# Nanobody replacements against a Brocadia ATPase

Target, an ATPase from Brocadia (possibly a single domain): MRGKKAIGFEVKAATVWKKEYSGVLNQRFREKLLQKCFGIYLGDTRLKDHEVHVLPLKEFMRDIALGKILNIA

Starting nanobody (VHH, 121 residues): QVQLQESGGGLVQAGGSLRLSCAASGRTDSIAIVGWFRQAPGTEREFVAAILWKTGNTYYADSVKGRFTISIDKAKNTVYLQMNSLKPEDTAVYYCAAILLSRGGKLTLYWGQGTQVTVSS

In silico complex, binder last:
Amino acid sequence: MRGKKAIGFEVKAATVWKKEYSGVLNQRFREKLLQKCFGIYLGDTRLKDHEVHVLPLKEFMRDIALGKILNIA
Amino acid sequence: QVQLQESGGGLVQAGGSLRLSCAASGRTDSIAIVGWFRQAPGTEREFVAAILWKTGNTYYADSVKGRFTISIDKAKNTVYLQMNSLKPEDTAVYYCAAILLSRGGKLTLYWGQGTQVTVSS
Repeated sequence: MRGKKAIGFEVKAATVWKKEYSGVLNQRFREKLLQKCFGIYLGDTRLKDHEVHVLPLKEFMRDIALGKILNIA
Repeated sequence: QVQLQESGGGLVQAGGSLRLSCAASGRTDSIAIVGWFRQAPGTEREFVAAILWKTGNTYYADSVKGRFTISIDKAKNTVYLQMNSLKPEDTAVYYCAAILLSRGGKLTLYWGQGTQVTVSS
């Protein structure tokens, strides 16, 4: 478990995703600490900001229910 | 570590109401989202409702929108699910889950043990 399965998340109570919301995730991705990066927000549309996959909160919660995107704790 | 304790489940007639509670204890300072999920026998677990811990913003599955209300009492570290106009198809084990985000974006997920809700006709 050398961090290859680490997934990074950012959650914002905003309907518009801003580039600064991705900063920490992009830095840790460049440092090879994260395999995938997700931004979770209150908008309606899936987006991608460089390496950050931006998801509506409702879609994120559906994926959690199905076990699709979580690290095992 | 975070521990979650659900309560408030039971048997109720169709059209009735129940209020579920999810009390969080332990190191709760990093909680970002609390969600309610449910699973009926022979089905996949499904999302019911979520609340953002800091802002109180809420989201609901279409099947419960207008009937269920999620809320938070931050002083008690407790999240509630008010379930009104209950239908037999709402019968399930209901789980709360806490989603924690550390500095650096790492996610940790904790689940409660579940509480049974049975809606009879």

The site was a largely hydrophobic surface where a target strand carrying Phe9 and Val11 met helical residues including Phe60, Met61, Ile64 and Leu70. The nanobody covered it with its three CDR loops and with framework residues such as Phe37, Phe47 and Trp111. Residues are numbered sequentially along each chain, not by an antibody scheme. All structures and binding effects here came from computation, not measurement.

## Round 1: Tyr59Phe and Leu107Met

In CDR2, Tyr59 lay against target Leu42 and Leu57 and hydrogen-bonded to the Leu42 backbone. In CDR3, Leu107 touched target Phe9, Phe60 and Leu70. In predicted binding, the pair was neither a gain nor a loss, and the starting design remained the running best.

Both new side chains kept their hydrophobic partners. Phe59, lacking a hydroxyl, lost the hydrogen bond, which suggested that this bond was dispensable.

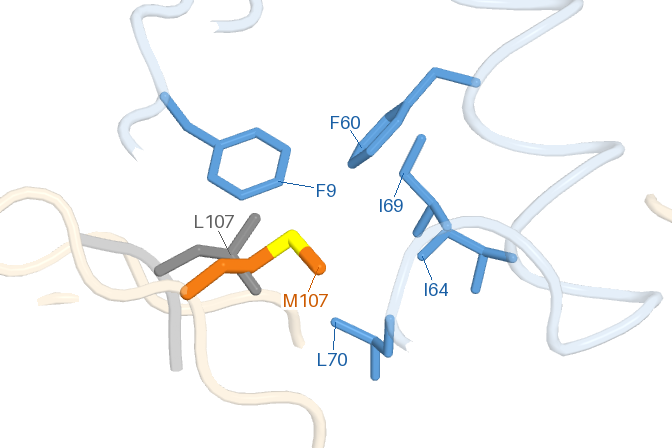
Leu107Met, with the old side chain gray, the new one orange, and target Phe9, Phe60, Ile64, Ile69 and Leu70 blue. These views use one predicted model apiece and draw its polar contacts as dashes; only those that persist from model to model count as bonds in the text.

## Round 2: Leu52Met and Lys106Tyr

Leu52 in CDR2 rested on target Ala13, while Lys106 in CDR3 grazed target Ile7. The model said these replacements left the interface about as strong as before, and neither was kept.

Met52 reached target Lys12 and Leu42 as well as Ala13, and Tyr106 met target Ala6. Binder Leu109 came off target Leu70, perhaps offsetting those additions.

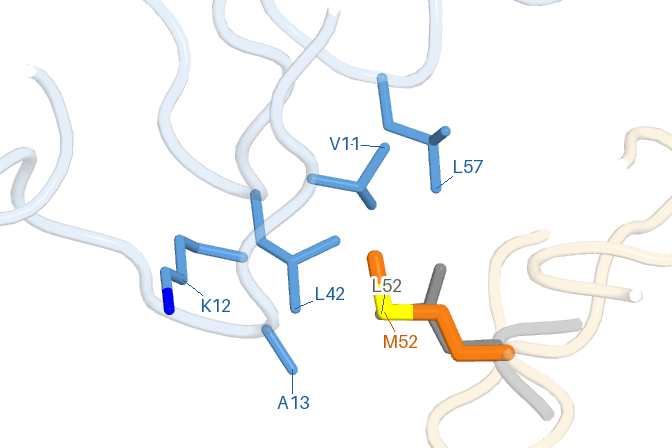
Leu52Met beside target Val11, Lys12, Ala13, Leu42 and Leu57.

## Round 3: Asn57Glu and Gly104Arg

Asn57 in CDR2 touched target Leu42, and Gly104 in CDR3 just reached target Arg28. The variant was predicted to bind far less avidly than the running best and was dropped.

Glu57 shifted to target Ala13, and Arg104 only brushed target Ala6. A carboxylate on a nonpolar patch, or a positive charge near target Arg28, could have been costly, but the two effects were not separated.

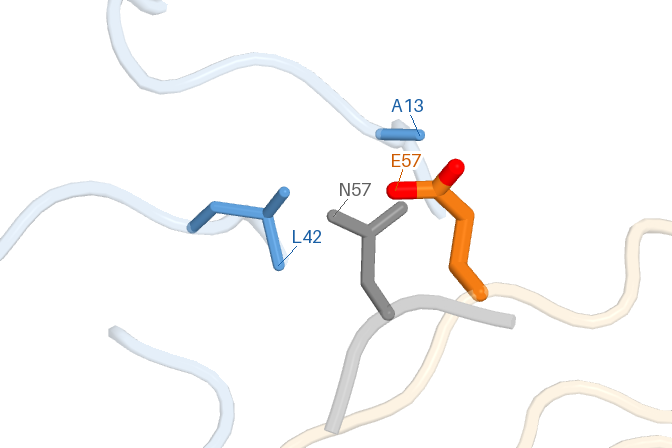
Asn57Glu with target Ala13 and Leu42.

## Round 4: Asn57His

Binder Asn57, next to target Leu42, was now replaced alone. The change did not appreciably alter computed affinity and was not kept.

His57 traded target Leu42 for Ala13, and binder Leu107 left target Leu70. Both shifts had also occurred in round 3, so they probably did not explain that loss.

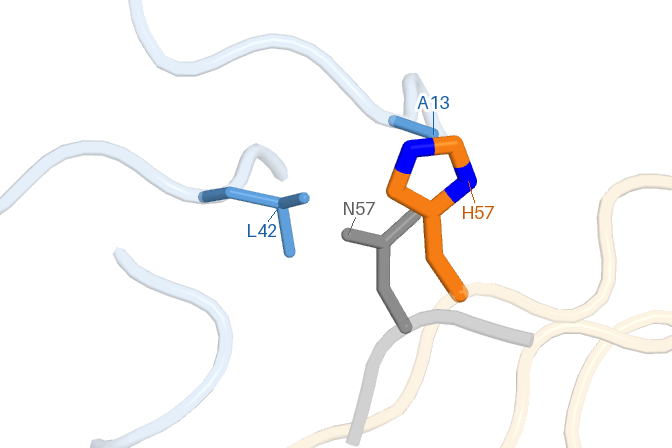
Asn57His with target Ala13 and Leu42.

## Round 5: Asn57Trp and Leu107Ile

Binder Asn57 bordered target Leu42, and binder Leu107 sat among target Phe9, Phe60 and Leu70. In predicted binding, the pair was a step backward, and the running best stood.

Trp57 spanned target Ala13 and Leu42, while binder Thr55 lost Ala13. Ile107 retained only Phe9. Isoleucine branches close to the backbone and may have fitted this hollow poorly, though the bulky tryptophan could also have contributed.

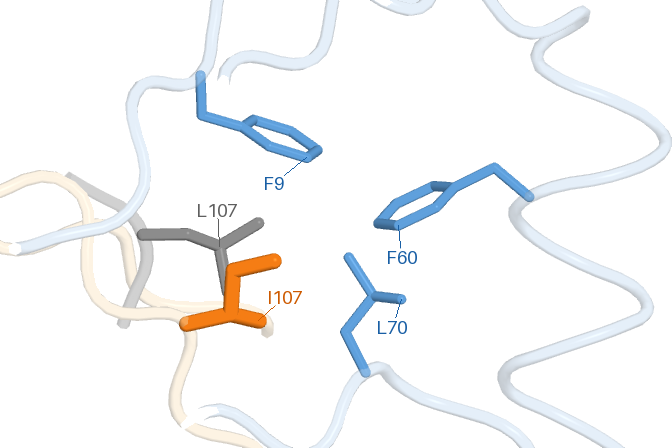
Leu107Ile with target Phe9, Phe60 and Leu70.

## Round 6: Gly105Tyr and Leu107Met

Gly105 in CDR3 made a backbone-to-backbone hydrogen bond with target Phe9, close to where binder Leu107 met Phe9, Phe60 and Leu70. The model said the pair strengthened the interface, and it became the running best.

Tyr105 kept the backbone bond, laid its ring against target Val24, Arg28 and Leu34, and hydrogen-bonded to Arg28. Met107 added target Ile7 and Ile69, with a backbone-to-backbone bond to Ile7. Since Met107 had brought no gain in round 1, the tyrosine was the likelier cause, although the two may have cooperated.

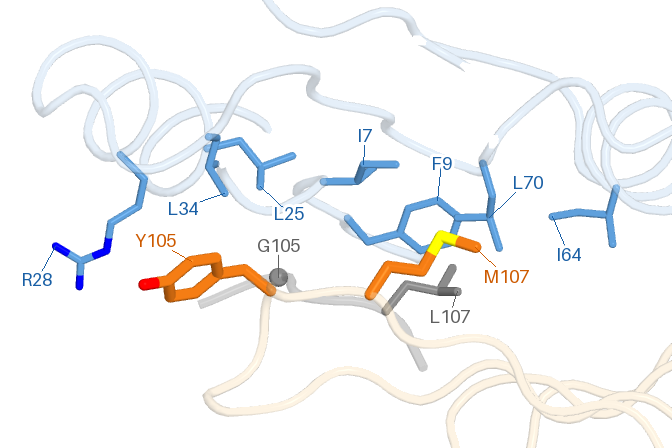
Gly105Tyr and Leu107Met among target Ile7, Phe9, Leu25, Arg28, Leu34, Ile64 and Leu70.

## Round 7: Leu52Gln and Leu101Phe

In the running best, Leu52 contacted target Val11, Ala13 and Leu57, and Leu101 in CDR3 leaned on target Phe9. The variant was expected to bind much less avidly and was discarded.

Phe101 still touched Phe9, but Gln52 scarcely reached Val11. Putting a polar amide on a hydrophobic patch was a plausible cause, though a cost from the larger ring at 101 could not be excluded.

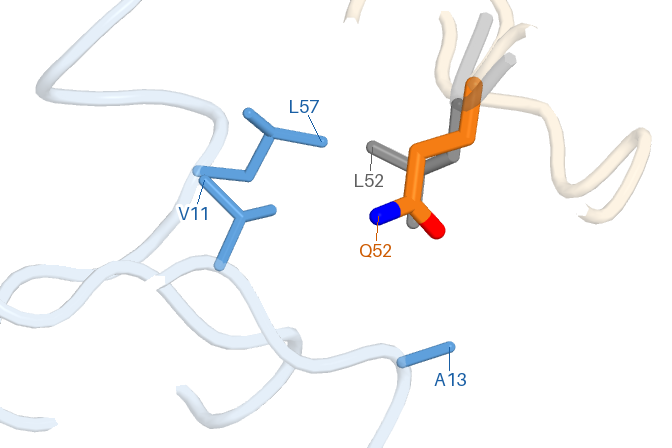
Leu52Gln with target Val11, Ala13 and Leu57.

## Round 8: Tyr105Gly and Thr108Ser

The binder's Tyr105 side chain engaged target Val24, Arg28 and Leu34, whereas Thr108 in CDR3 had no lasting target contact. The changes decreased predicted affinity and were not carried forward.

Gly105 preserved only the backbone bond to target Phe9, and Ser108 found no steady partner. With Met107 still present, this supported a real contribution from the tyrosine side chain.

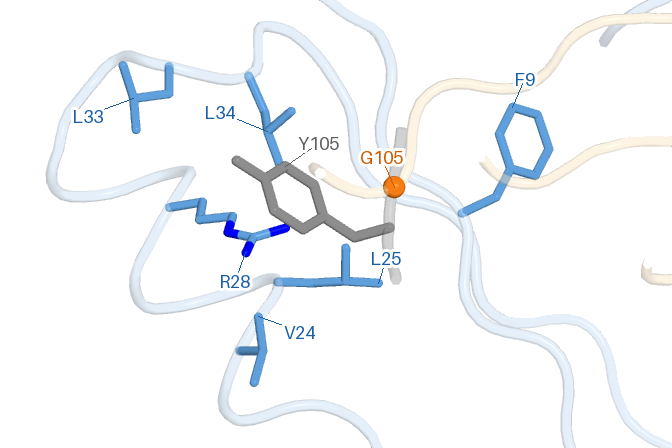
Tyr105Gly with target Phe9, Val24, Leu25, Arg28, Leu33 and Leu34.

## Round 9: Gly104Thr and Thr108Ser

Binder Gly104 skimmed target Phe9 and Glu10, and binder Thr108 still lacked a stable contact. In predicted binding, the pair was an improvement, and both replacements joined the running best.

Thr104 only grazed target Arg28, and Ser108 made no steady contact, so the contacts did not explain the gain. Threonine may have restrained a loop that glycine left flexible, but neither replacement was tried alone.

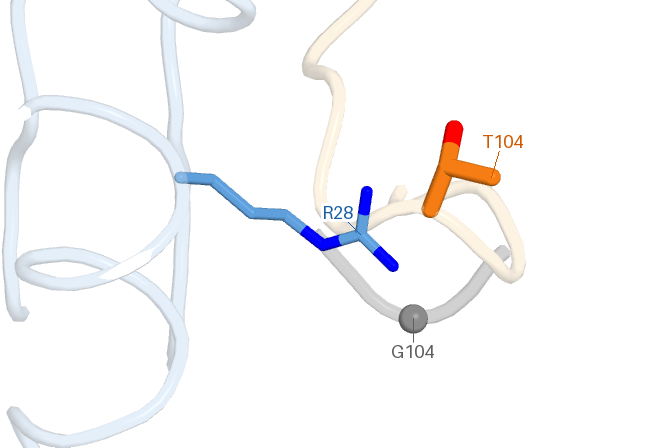
Gly104Thr near target Arg28, with the earlier binder laid onto the variant's pose.

## Round 10: Met107Ile and Ser108Asn

Binder Met107 nestled among target Ile7, Phe9, Phe60 and Ile69 and shared a backbone bond with Ile7. Binder Ser108 had no regular partner. The model said the pair greatly weakened the interface, and it was dropped.

Ile107 touched only Phe9 and lost the backbone bond, while Asn108 gained nothing. The resemblance to round 5 pointed to isoleucine's shape as the likely problem.

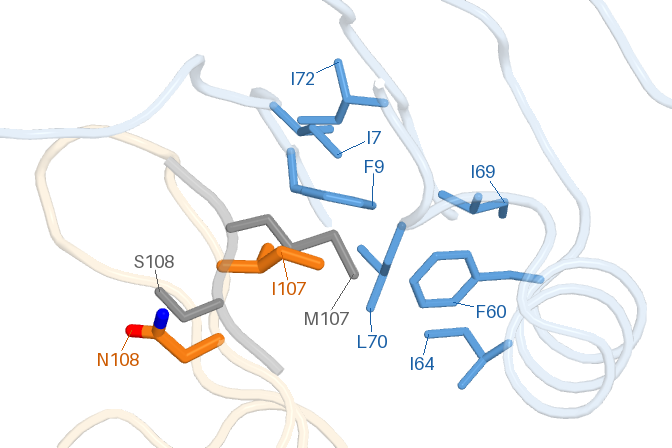
Met107Ile and Ser108Asn with target residues including Ile7, Phe9, Phe60 and Ile69.

## Round 11: Leu52Pro

Binder Leu52 covered target Val11, Ala13 and Leu57. The proline variant was predicted to bind far less avidly than the running best, so leucine stayed.

Pro52 made only a glancing contact with Leu57, and binder Asn57 lost target Leu42. Proline was probably too short to cover the patch, and its constrained backbone may have distorted CDR2.

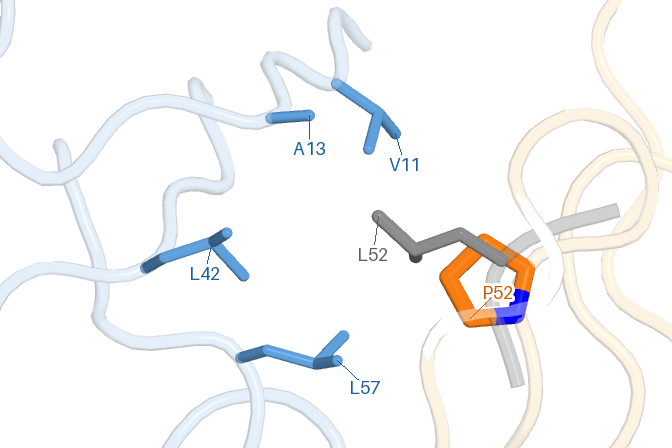
Leu52Pro with target Val11, Ala13, Leu42 and Leu57.

## Round 12: Leu100Phe

Leu100 in CDR3 lay just within reach of target Phe9. The replacement left computed affinity essentially unaltered and was not adopted.

Phe100 was equally peripheral, suggesting that a larger ring here had little target surface to cover.

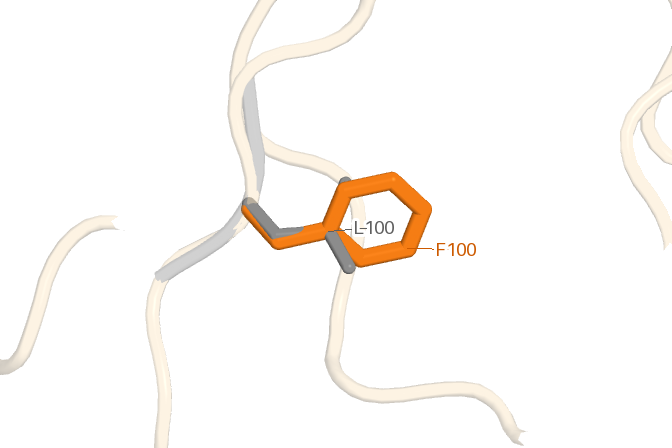
Leu100Phe, with no target residue near enough to be drawn.

## Round 13: Ile33Pro and Leu101Tyr

Ile33 in CDR1 pressed against target Phe9 and Met61, and binder Leu101 also touched Phe9. In predicted binding, the pair was a large step backward and was rejected.

The variant could not be placed reliably on the target, so its contacts were unknown. Proline may have disturbed the backbone at a central position, or tyrosine may have crowded Phe9.

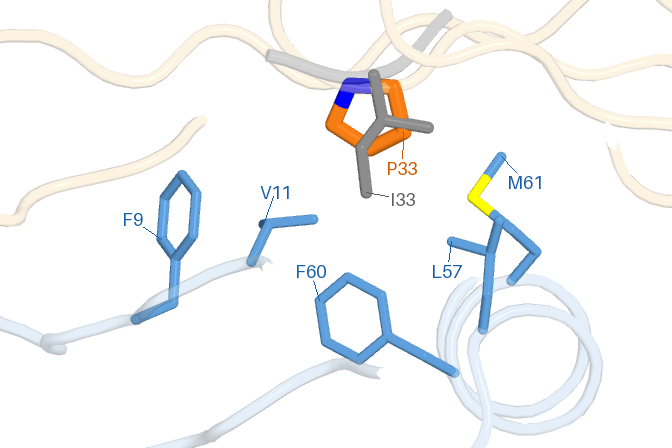
Ile33Pro with target Phe9, Val11, Leu57, Phe60 and Met61.

## Round 14: Leu101Lys

Binder Leu101 rested on target Phe9. According to the model, lysine strengthened the interface, and this variant became the running best.

Lys101 kept Phe9 and reached target Glu10, forming a salt bridge. Its hydrocarbon stem apparently stood in for leucine while its charged tip paired with the acid, something the aromatic replacements here could not offer.

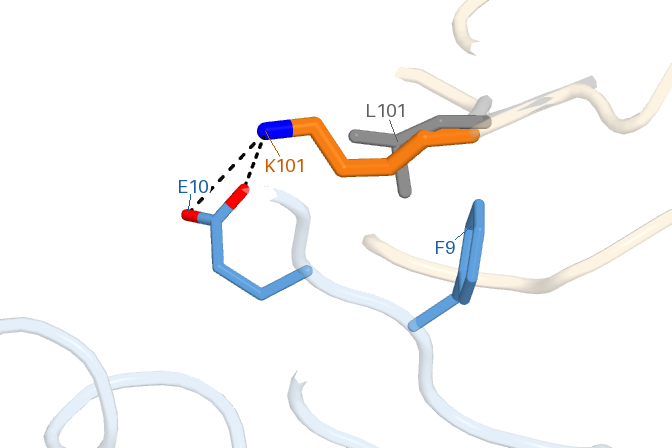
Leu101Lys with target Phe9 and Glu10.

## Round 15: Ile33His and Leu52His

Binder Ile33 now touched target Phe9, Val11, Phe60 and Met61, and binder Leu52 touched Val11, Ala13 and Leu57. The variant was expected to bind much less avidly and was set aside.

No dependable pose emerged. Polar imidazole rings probably suited this hydrophobic surface poorly, though neither could be blamed individually.

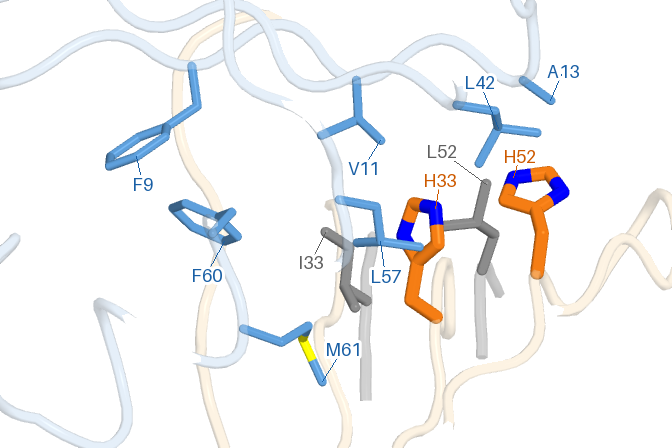
Ile33His and Leu52His with target Phe9, Val11, Ala13, Leu42, Leu57, Phe60 and Met61.

## Round 16: Ala50Lys and Tyr105Arg

Ala50 in CDR2 abutted target Met61. Binder Tyr105 lay on target Val24 and Leu25 and held its backbone bond to Phe9. The changes sharply decreased predicted affinity and were not kept.

The modelled placement was too uncertain to assign contacts. Lysine may have forced bulk and charge against Met61, and arginine may have been repelled by nearby target Arg28.

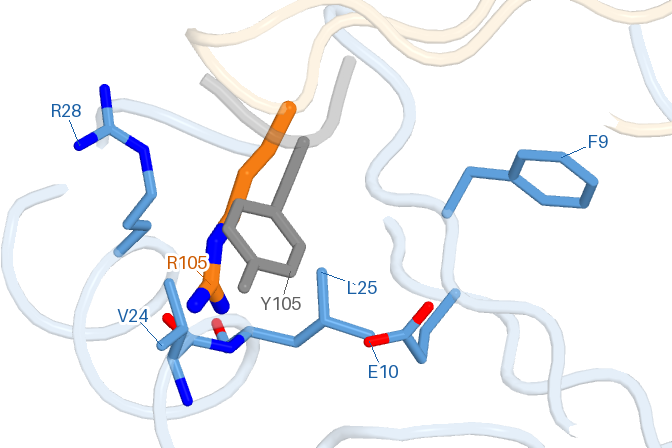
Tyr105Arg, with the variant laid onto the earlier design's pose, near target Phe9, Glu10, Val24, Leu25 and Arg28.

## The resulting design and what the target favored

The overall best design was: QVQLQESGGGLVQAGGSLRLSCAASGRTDSIAIVGWFRQAPGTEREFVAAILWKTGNTYYADSVKGRFTISIDKAKNTVYLQMNSLKPEDTAVYYCAAILKSRTYKMSLYWGQGTQVTVSS

It carried Leu101Lys, Gly104Thr, Gly105Tyr, Leu107Met and Thr108Ser, all in CDR3. It was predicted to bind far better than the starting nanobody, with a confidently modelled interface.

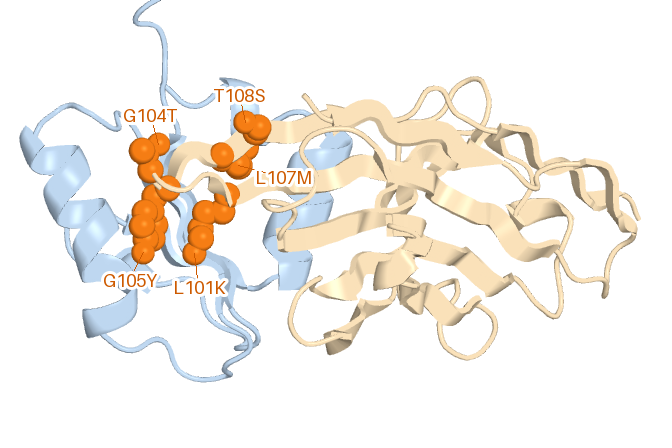
The whole final complex, with the target pale blue, the binder pale orange and side chains that differ from the start as orange spheres.

The predictions favored a hydrophobic center. Binder Ile33 and Ile99 covered target Phe9, Phe60 and Met61, supported along the helix by a small Ala50 and the framework aromatics Phe37, Phe47 and Trp111. Binder position 52 called for a nonpolar side chain with reach, such as leucine or methionine.

In CDR3, they favored lysine at 101 for target Glu10, tyrosine at 105 for the helix around target Val24, and methionine at 107 for the hollow by target Phe9 and Phe60, with backbone bonds to target Ile7 and Phe9. Binder Thr104 and Ser108 helped as a pair, and Thr104 had a backbone hydrogen bond to target Arg28 in the final model. Positions 57, 59, 100 and 106 each tolerated a replacement without evident gain.

The predictions argued most directly against proline at 52 and, from paired replacements, against isoleucine at 107 and glycine at 105. With less certainty about individual blame, they also disfavored proline or histidine at 33, polar residues at 52, aromatics at 101, and new charges at 50, 57, 104 or 105. The added charge that improved predicted binding had an opposite charge within reach on the target.